Redesigning a minibinder against a DUF1330 domain-containing protein

The site on this DUF1330 domain-containing protein posed the problem of fitting helices against a largely nonpolar stretch of beta strands and loops. A binder had to cover leucine, valine and methionine side chains while accommodating the polar groups among them, which are costly to bury without a partner. All structures and binding outcomes described here were computed predictions, not measurements.

Target sequence: MKGYWLILKAEVSDQEAQAKYNRLWRPIEERYEARINPTKVPPLLVEVRDAPHVIVVEFPSPEAAKACYEDSDYQEARRVALRAAPRELMILQGDLG

Starting binder, 63 residues: HLSKEEKEQLKRLREIGKLIIENFPELTRKQRERIINALEGHEDGIFGEEISKYIKKLEKLMN

Predicted starting complex, target first:
């Protein structure tokens, strides 16, 4: 049983904010062993320009997914991500394999 | 005529679809509506037919 974030994200409108978020995310990703797009195939749902981008982040457990979201470093990074693009995040569980 | 990359992407879509269906009853109504609306935006994409099948399944799970 693994944890997942399902992120529905609008097109990035502030590339500098996106770059800053990417820098803030890197140590958080490592801390929680998060894997963006855990299959080796790029997410196809980011190619439709007028639709929200669908991003999946995989965590080792449902508890890790929740802990990462509640992490104060992530909450600071999240505020930067919201400047780059509106987004919604949902915490799911399962096993993509 | 799906390319190798497109076949891999379709496999990924099916995996994500199963994950969404499994979790759908545990989500709030707003979250469920948001997912359906996002998927509807992708019905015009390369895998629109498959996406439409997931939308129909998810609509049956709405209360």
């Amino acid at each position: 049983m693994k944890g997942y974030w399902l992120i529905l994200k609008a097109e990035v409108s502030d590339q500098e904010a996106q770059a800053k978020y990417n820098r803030l995310w890197r140590p958080i990703e490592e801390r929680y062993e998060a894997r963006i797009n855990p299959t080796k195939v790029p997410p196809l749902l980011v190619e439709v320009r007028d639709a929200p981008h669908v991003i999946v982040v995989e965590f080792p457990s449902p508890e890790a997914a929740k802990a990462c979201y509640e992490d104060s470093d992530y909450q600071e990074a999240r505020r930067v991500a919201l400047r780059a693009a509106p987004r919604e995040l949902m915490i799911l569980q399962g096993d993509l394999g | 005529h799906l390319s190798k990359e497109e076949k891999e992407q379709l496999k990924r879509l099916r995996e994500i679809g199963k994950l969404i269906i499994e979790n759908f009853p545990e989500l709030t109504r707003k979250q469920r509506e948001r997912i359906i609306n996002a998927l509807e935006g992708h019905e015009d994409g390369i895998f629109g037919e498959e996406i439409s099948k997931y939308i129909k399944k998810l609509e049956k799970l709405m209360n």

In the starting model, the binder's first helix laid I16 on target V56, I20 on target L6, and L19 on target Y4, L92 and L96. Its second helix set I35 against target L6 and M90, and A38 against target L8 and P52. Each variant was made from the best design so far, and all substitutions were in the binder.

Variant 1 was R34→K + L39→F, both in the second helix. R34 had rested on target L8, E88 and M90, forming a salt bridge with E88, while L39 had no regular partner on the target. The prediction was that binding went up, and both substitutions were kept. K34 touched only E88, without the salt bridge, and F39 stayed off the target. These contacts did not explain the gain, though phenylalanine may have improved the binder's internal packing.

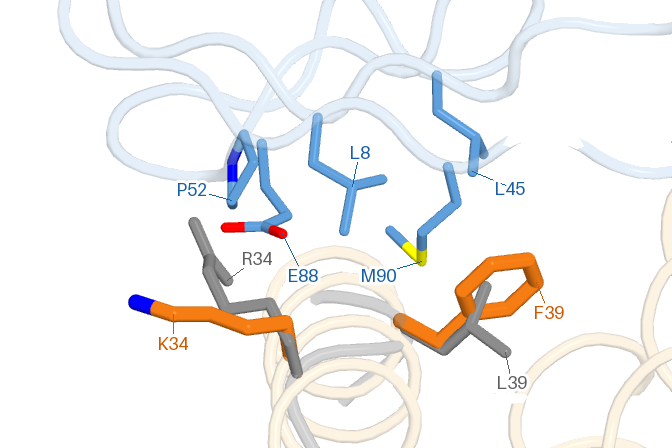
R34→K + L39→F near target L8, E88 and M90, with old side chains gray, new ones orange and target residues blue. Only one of the repeated predictions is pictured each time, with dashes for its possible hydrogen bonds; the text counts only contacts that most of the models share.

Variant 2 was E5→R + L19→Y + I46→R. Only L19 had engaged the target, at Y4, L92 and L96. Upon these substitutions, the complex was predicted to form far less readily. No reliable pose emerged. Tyrosine may have been too large or polar for the leucine's niche, but either arginine could also have been responsible.

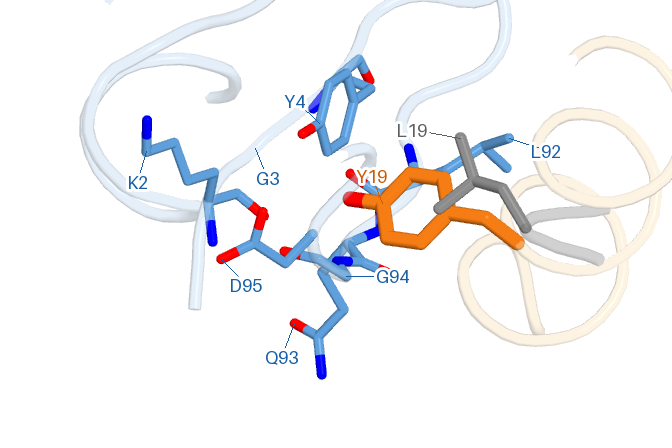
L19→Y, laid onto the earlier design's pose, near target Y4, L92 and G94.

Variant 3 was K30→R + H42→R, in the second helix. K30 had made no lasting contact, whereas H42 had touched target L45, V48 and A51 and hydrogen-bonded to the backbone of L45 and P52. Computed affinity turned out much lower. The binder could not be placed with confidence, and the effects of the two arginines could not be separated.

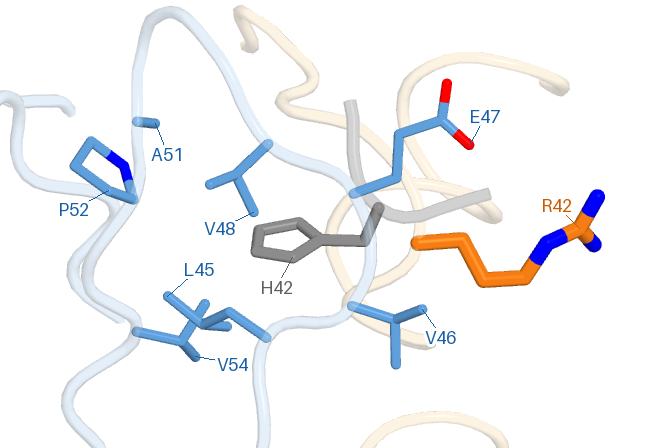
H42→R near target L45, V48, A51 and P52.

Variant 4 was R12→E + E15→K + E49→R. In the first helix, R12 had touched target N37 and hydrogen-bonded to T39, while E15 had grazed target T39 and L96. E49, in the third helix, had no target partner. Affinity was estimated to be higher than that of the best design so far, and all three were carried forward. E12 lay against target T39, K15 settled onto target L96, and R49 stayed free of the target. Lysine's long methylene chain plausibly covered the leucine better, though its contribution was not isolated.

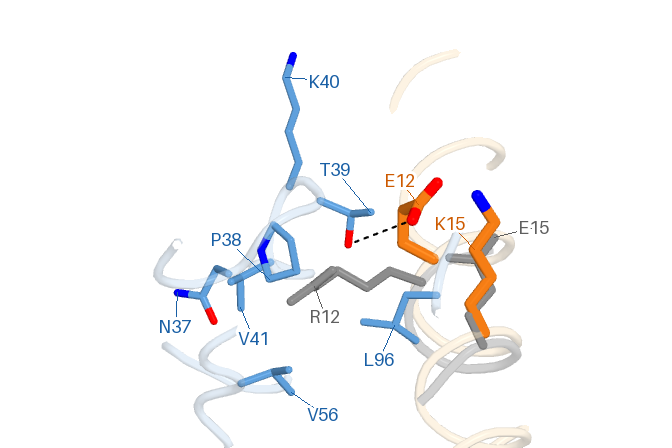
R12→E + E15→K near target N37, T39 and L96.

Variant 5 was E5→M + H42→R. E5 had been off the interface. H42 had by now been hydrogen-bonding to the backbone of target L44 and P52 and touching L45, V48 and A51. Modelled recognition of the target was better, and both substitutions were kept. M5 found no partner, while R42 lay along target V48 and A51 and retained the bond to P52. Arginine probably suited this loop by combining a nonpolar stem with a hydrogen-bonding tip. This cast suspicion on K30→R in variant 3, although the surrounding sequence had also changed.

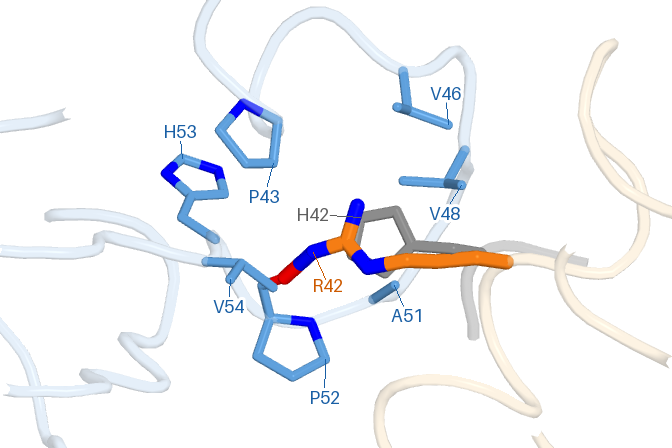
H42→R near target V48, A51 and P52.

Variant 6 was E8→A + K30→R, at positions in the first and second helices that had no persistent target contact. The computed call was that binding fell sharply. A8 reached target V41 and R30 touched nothing on the target, while binder K15 and L27 lost their hold on target L96 and L92, respectively. The new contact apparently could not offset those losses.

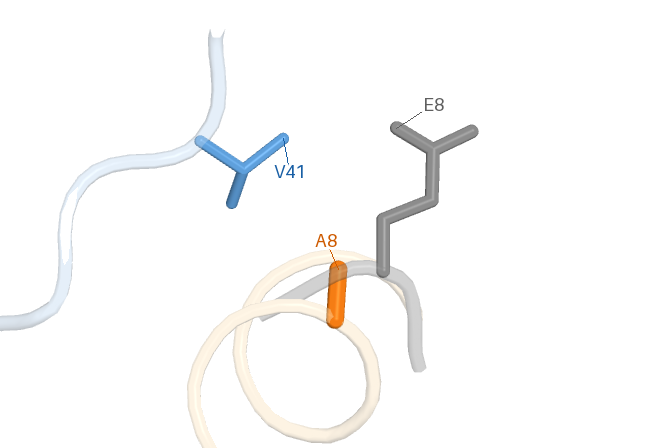
E8→A beside target V41.

Variant 7 was F47→L + M62→A. Neither F47, in the loop after the second helix, nor M62, in the third helix, had been consistently touching the target. With this pair, the modelled complex formed far less readily. The new residues also stayed off the target, but the pose shifted, and binder R42 lost target V48 and its bond to the P52 backbone. Smaller side chains may have loosened the fold supporting the interface.

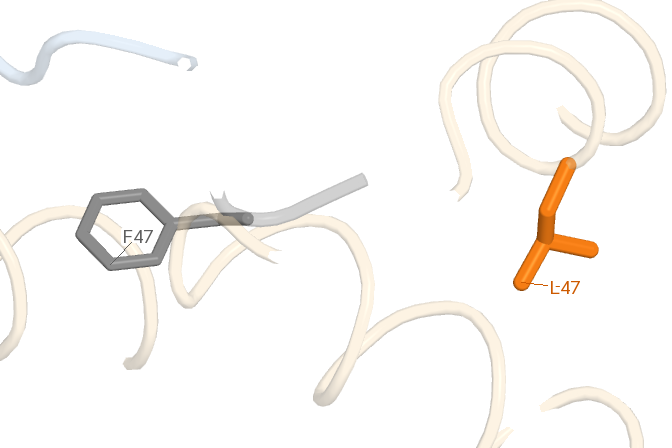
F47→L, with the old binder laid onto the new pose and no target residue close enough to draw.

Variant 8 was K30→R + F47→L, again at positions without regular target partners. Predicted affinity came out much lower. In a shifted pose, L47 met target V48, and binder I16, L19 and I51 gained target L6, G94 and L8, respectively. Meanwhile binder L27, Q31 and K34 let go of target L92, M90 and E88. Coverage of that strand seemed to be worth more than the new contacts.

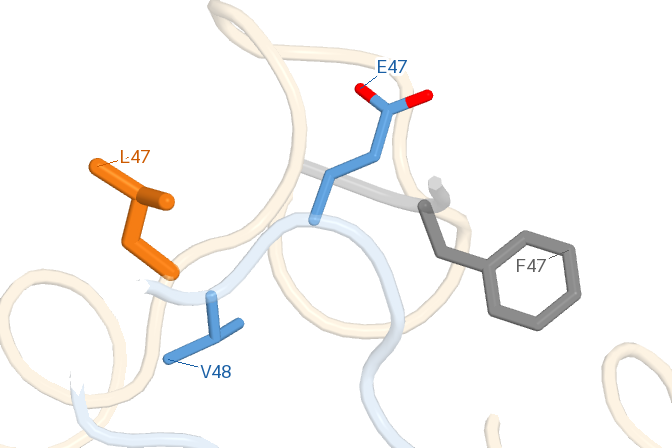
F47→L near target E47 and V48, with the old binder laid onto the new pose.

Variant 9 was K30→R + G41→P. K30 had been clear of the target, and G41, late in the second helix, had only brushed target V48 and A51. Affinity was estimated to be far below that of the best design so far. There was no dependable pose to inspect. Proline lacks the backbone hydrogen that a helix uses and could have distorted this turn, but K30→R was also suspect.

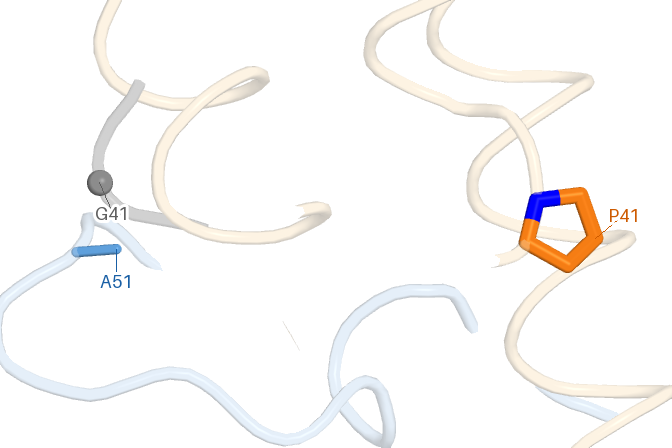
G41→P, laid onto the earlier design's pose, near target A51.

Variant 10 was E12→N + R42→V. E12 had hydrogen-bonded to target T39, and R42 had held target V48, A51 and the P52 backbone. Predicted recognition of the target was poorer. N12 kept the T39 bond and added contact with target P43 and a hydrogen bond to the V41 backbone, whereas V42 merely skimmed target L44 and A51. The likelier cost was valine, which is short, poor at forming helices and unable to hydrogen-bond through its side chain.

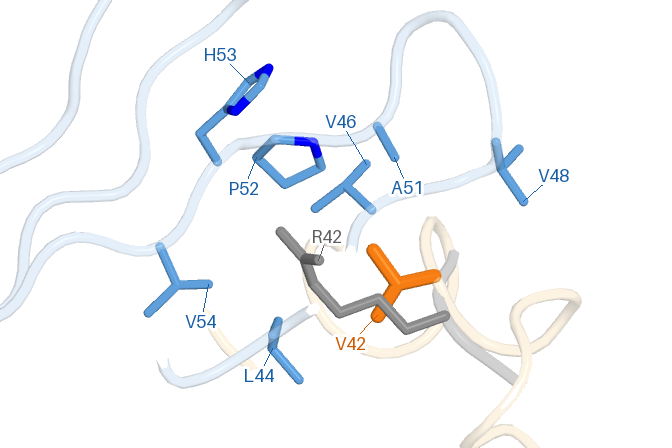
R42→V near target L44, V48, A51 and P52.

Variant 11 was Q31→E + K34→E + R42→A, all in the second helix. Q31 had leaned on target M90, K34 on target E88, and R42 on target V48, A51 and P52. The prediction put binding far down. E31 stayed on M90, A42 touched only target L45, and E34 brought its negative charge close to E88. Binder K30 gained a salt bridge to that glutamate, but charge repulsion and the lost backbone bond at position 42 probably outweighed it.

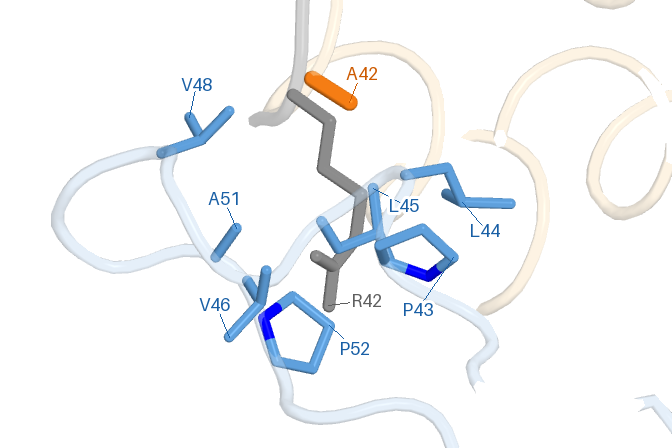
R42→A near target L45, V48, A51 and P52.

Variant 12 was L19→I + Q31→L. L19 had nestled among target Y4, L92 and L96, and Q31 had covered target M90. After these substitutions, the complex was expected to form much less readily. No trustworthy pose was obtained. Isoleucine branches closer to the backbone than leucine and may have fitted badly despite being similarly nonpolar, although Q31→L could have shared the blame.

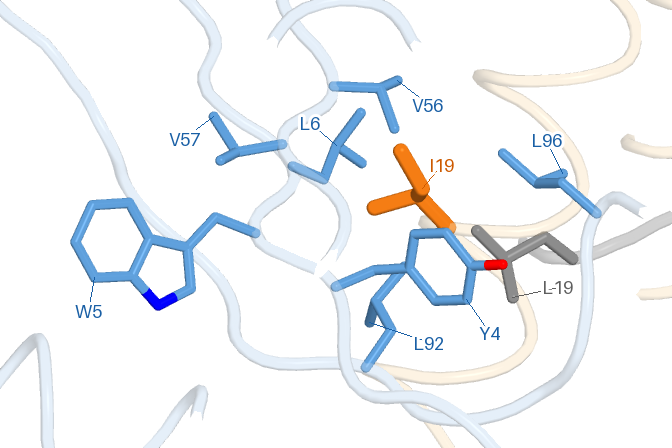
L19→I, laid onto the earlier design's pose, near target Y4, L92 and L96.

Variant 13 was Q31→H + R42→I, replacing the glutamine on target M90 and the arginine on target V48, A51 and P52. Modelled affinity turned out lower. H31 still met M90, and binder K30 again paired with target E88, but I42 touched only target L45. As with valine and alanine, a purely nonpolar side chain seemed an incomplete replacement for one that bonded to the backbone.

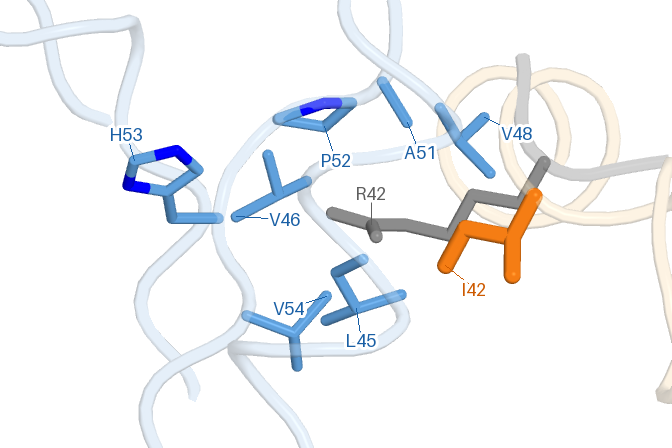
R42→I near target L45, V48, A51 and P52.

Variant 14 was G41→P + Y54→L. G41 had lightly touched target V48 and A51, while Y54, in the third helix, had no target partner. Estimated affinity was lower than that of the best design so far. Neither new residue engaged the target. Binder Q9 gained target L44, but binder R42 lost its bond to the target's P52 backbone, perhaps because the adjacent proline bent the helix.

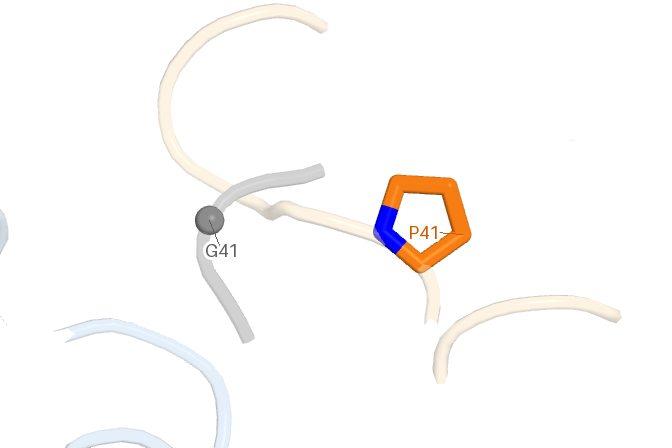
G41→P, with the old binder laid onto the new pose and no target residue close enough to draw.

Variant 15 was I46→L + F47→L, at neighbouring loop positions that had lacked sustained target contact. Computed recognition of the target was far poorer. Without a reliable pose, contacts offered no explanation. The shapes of these side chains may have mattered for holding the helices together.

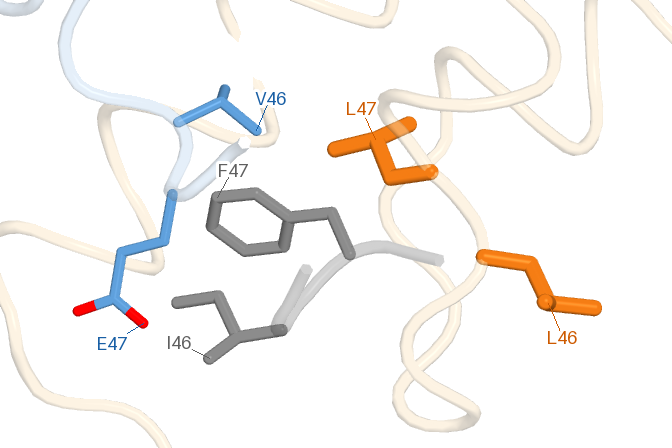
I46→L + F47→L, laid onto the earlier design's pose, near target V46 and E47.

Variant 16 was E8→R + E12→F, in the first helix. E8 had been unengaged, and E12 had touched and hydrogen-bonded to target T39. The computed call was a steep drop in binding. The binder's placement was uncertain. Phenylalanine could not have supplied that side-chain hydrogen bond, and replacing both acids may also have upset the charge balance of a helix rich in lysine.

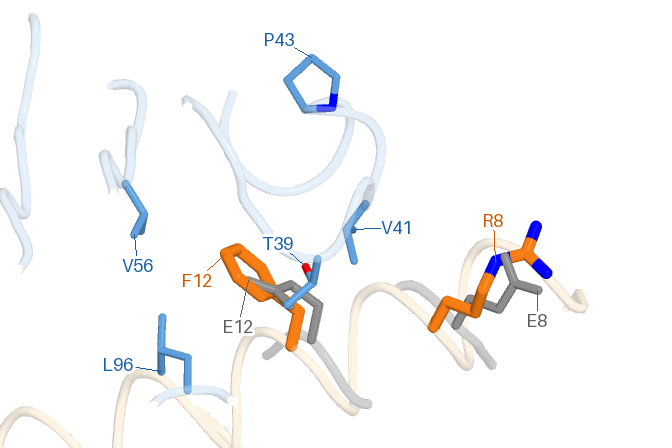
E8→R + E12→F near target T39, V41 and P43.

Variant 17 was E43→D + F47→L + K57→R, in the second helix, the following loop and the third helix. None of the old residues had held onto the target. Upon these substitutions, the predicted complex formed far less readily. The new residues made no lasting contacts either, yet the binder adopted a different pose, again suggesting an indirect effect through its fold.

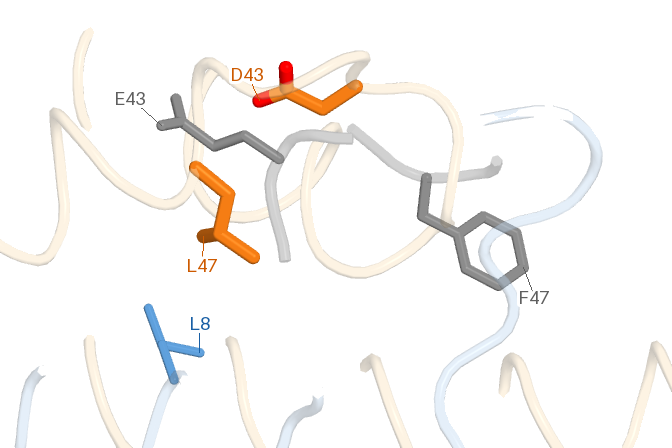
E43→D + F47→L, with target L8 drawn and the old binder laid onto the new pose.

The best design overall was variant 5, which had accumulated E5→M + R12→E + E15→K + R34→K + L39→F + H42→R + E49→R. It was predicted to bind far better than the starting design, and its interface was modelled with confidence.

Final binder sequence: HLSKMEKEQLKELRKIGKLIIENFPELTRKQREKIINAFEGREDGIFGREISKYIKKLEKLMN

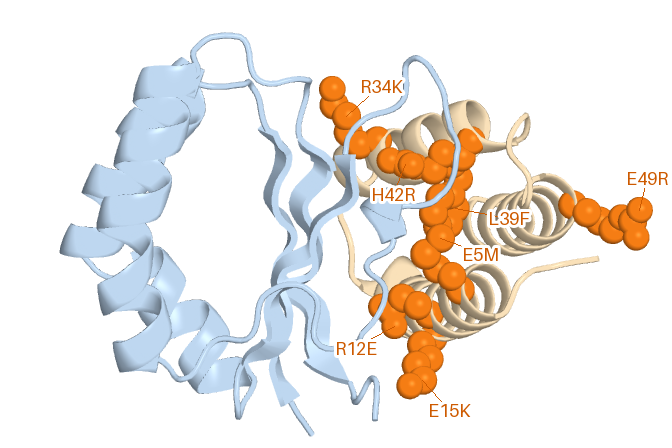
The whole final complex, with the target pale blue, the binder pale orange and side chains that differ from the start as orange spheres.

The predictions favored a nonpolar centre on the binder, with L19 on target Y4, L92 and L96, I20 on target L6, L27 on target M90 and L92, I35 on target L6 and M90, and the small A38 on target L8 and P52. Around it they favored hydrogen-bonding side chains: E12 to target T39, N23 to the backbone of target Q93, and the long R42 reaching across target V48 and A51 to the P52 backbone. Binder K15, Q31 and K34 completed the rim by laying flexible, polar-tipped side chains on target L96, M90 and E88, respectively.

The predictions disfavored variants that reshaped binder L19, made position 12 or 42 nonpolar, put proline at 41, or placed an acid at 34 beside target E88. Every variant containing K30→R or F47→L was also predicted to bind far worse, although neither position steadily touched the target in the final design. Because no substitution was tested alone, these preferences remained inferences, but they favored preserving the residues behind the interface as carefully as those within it.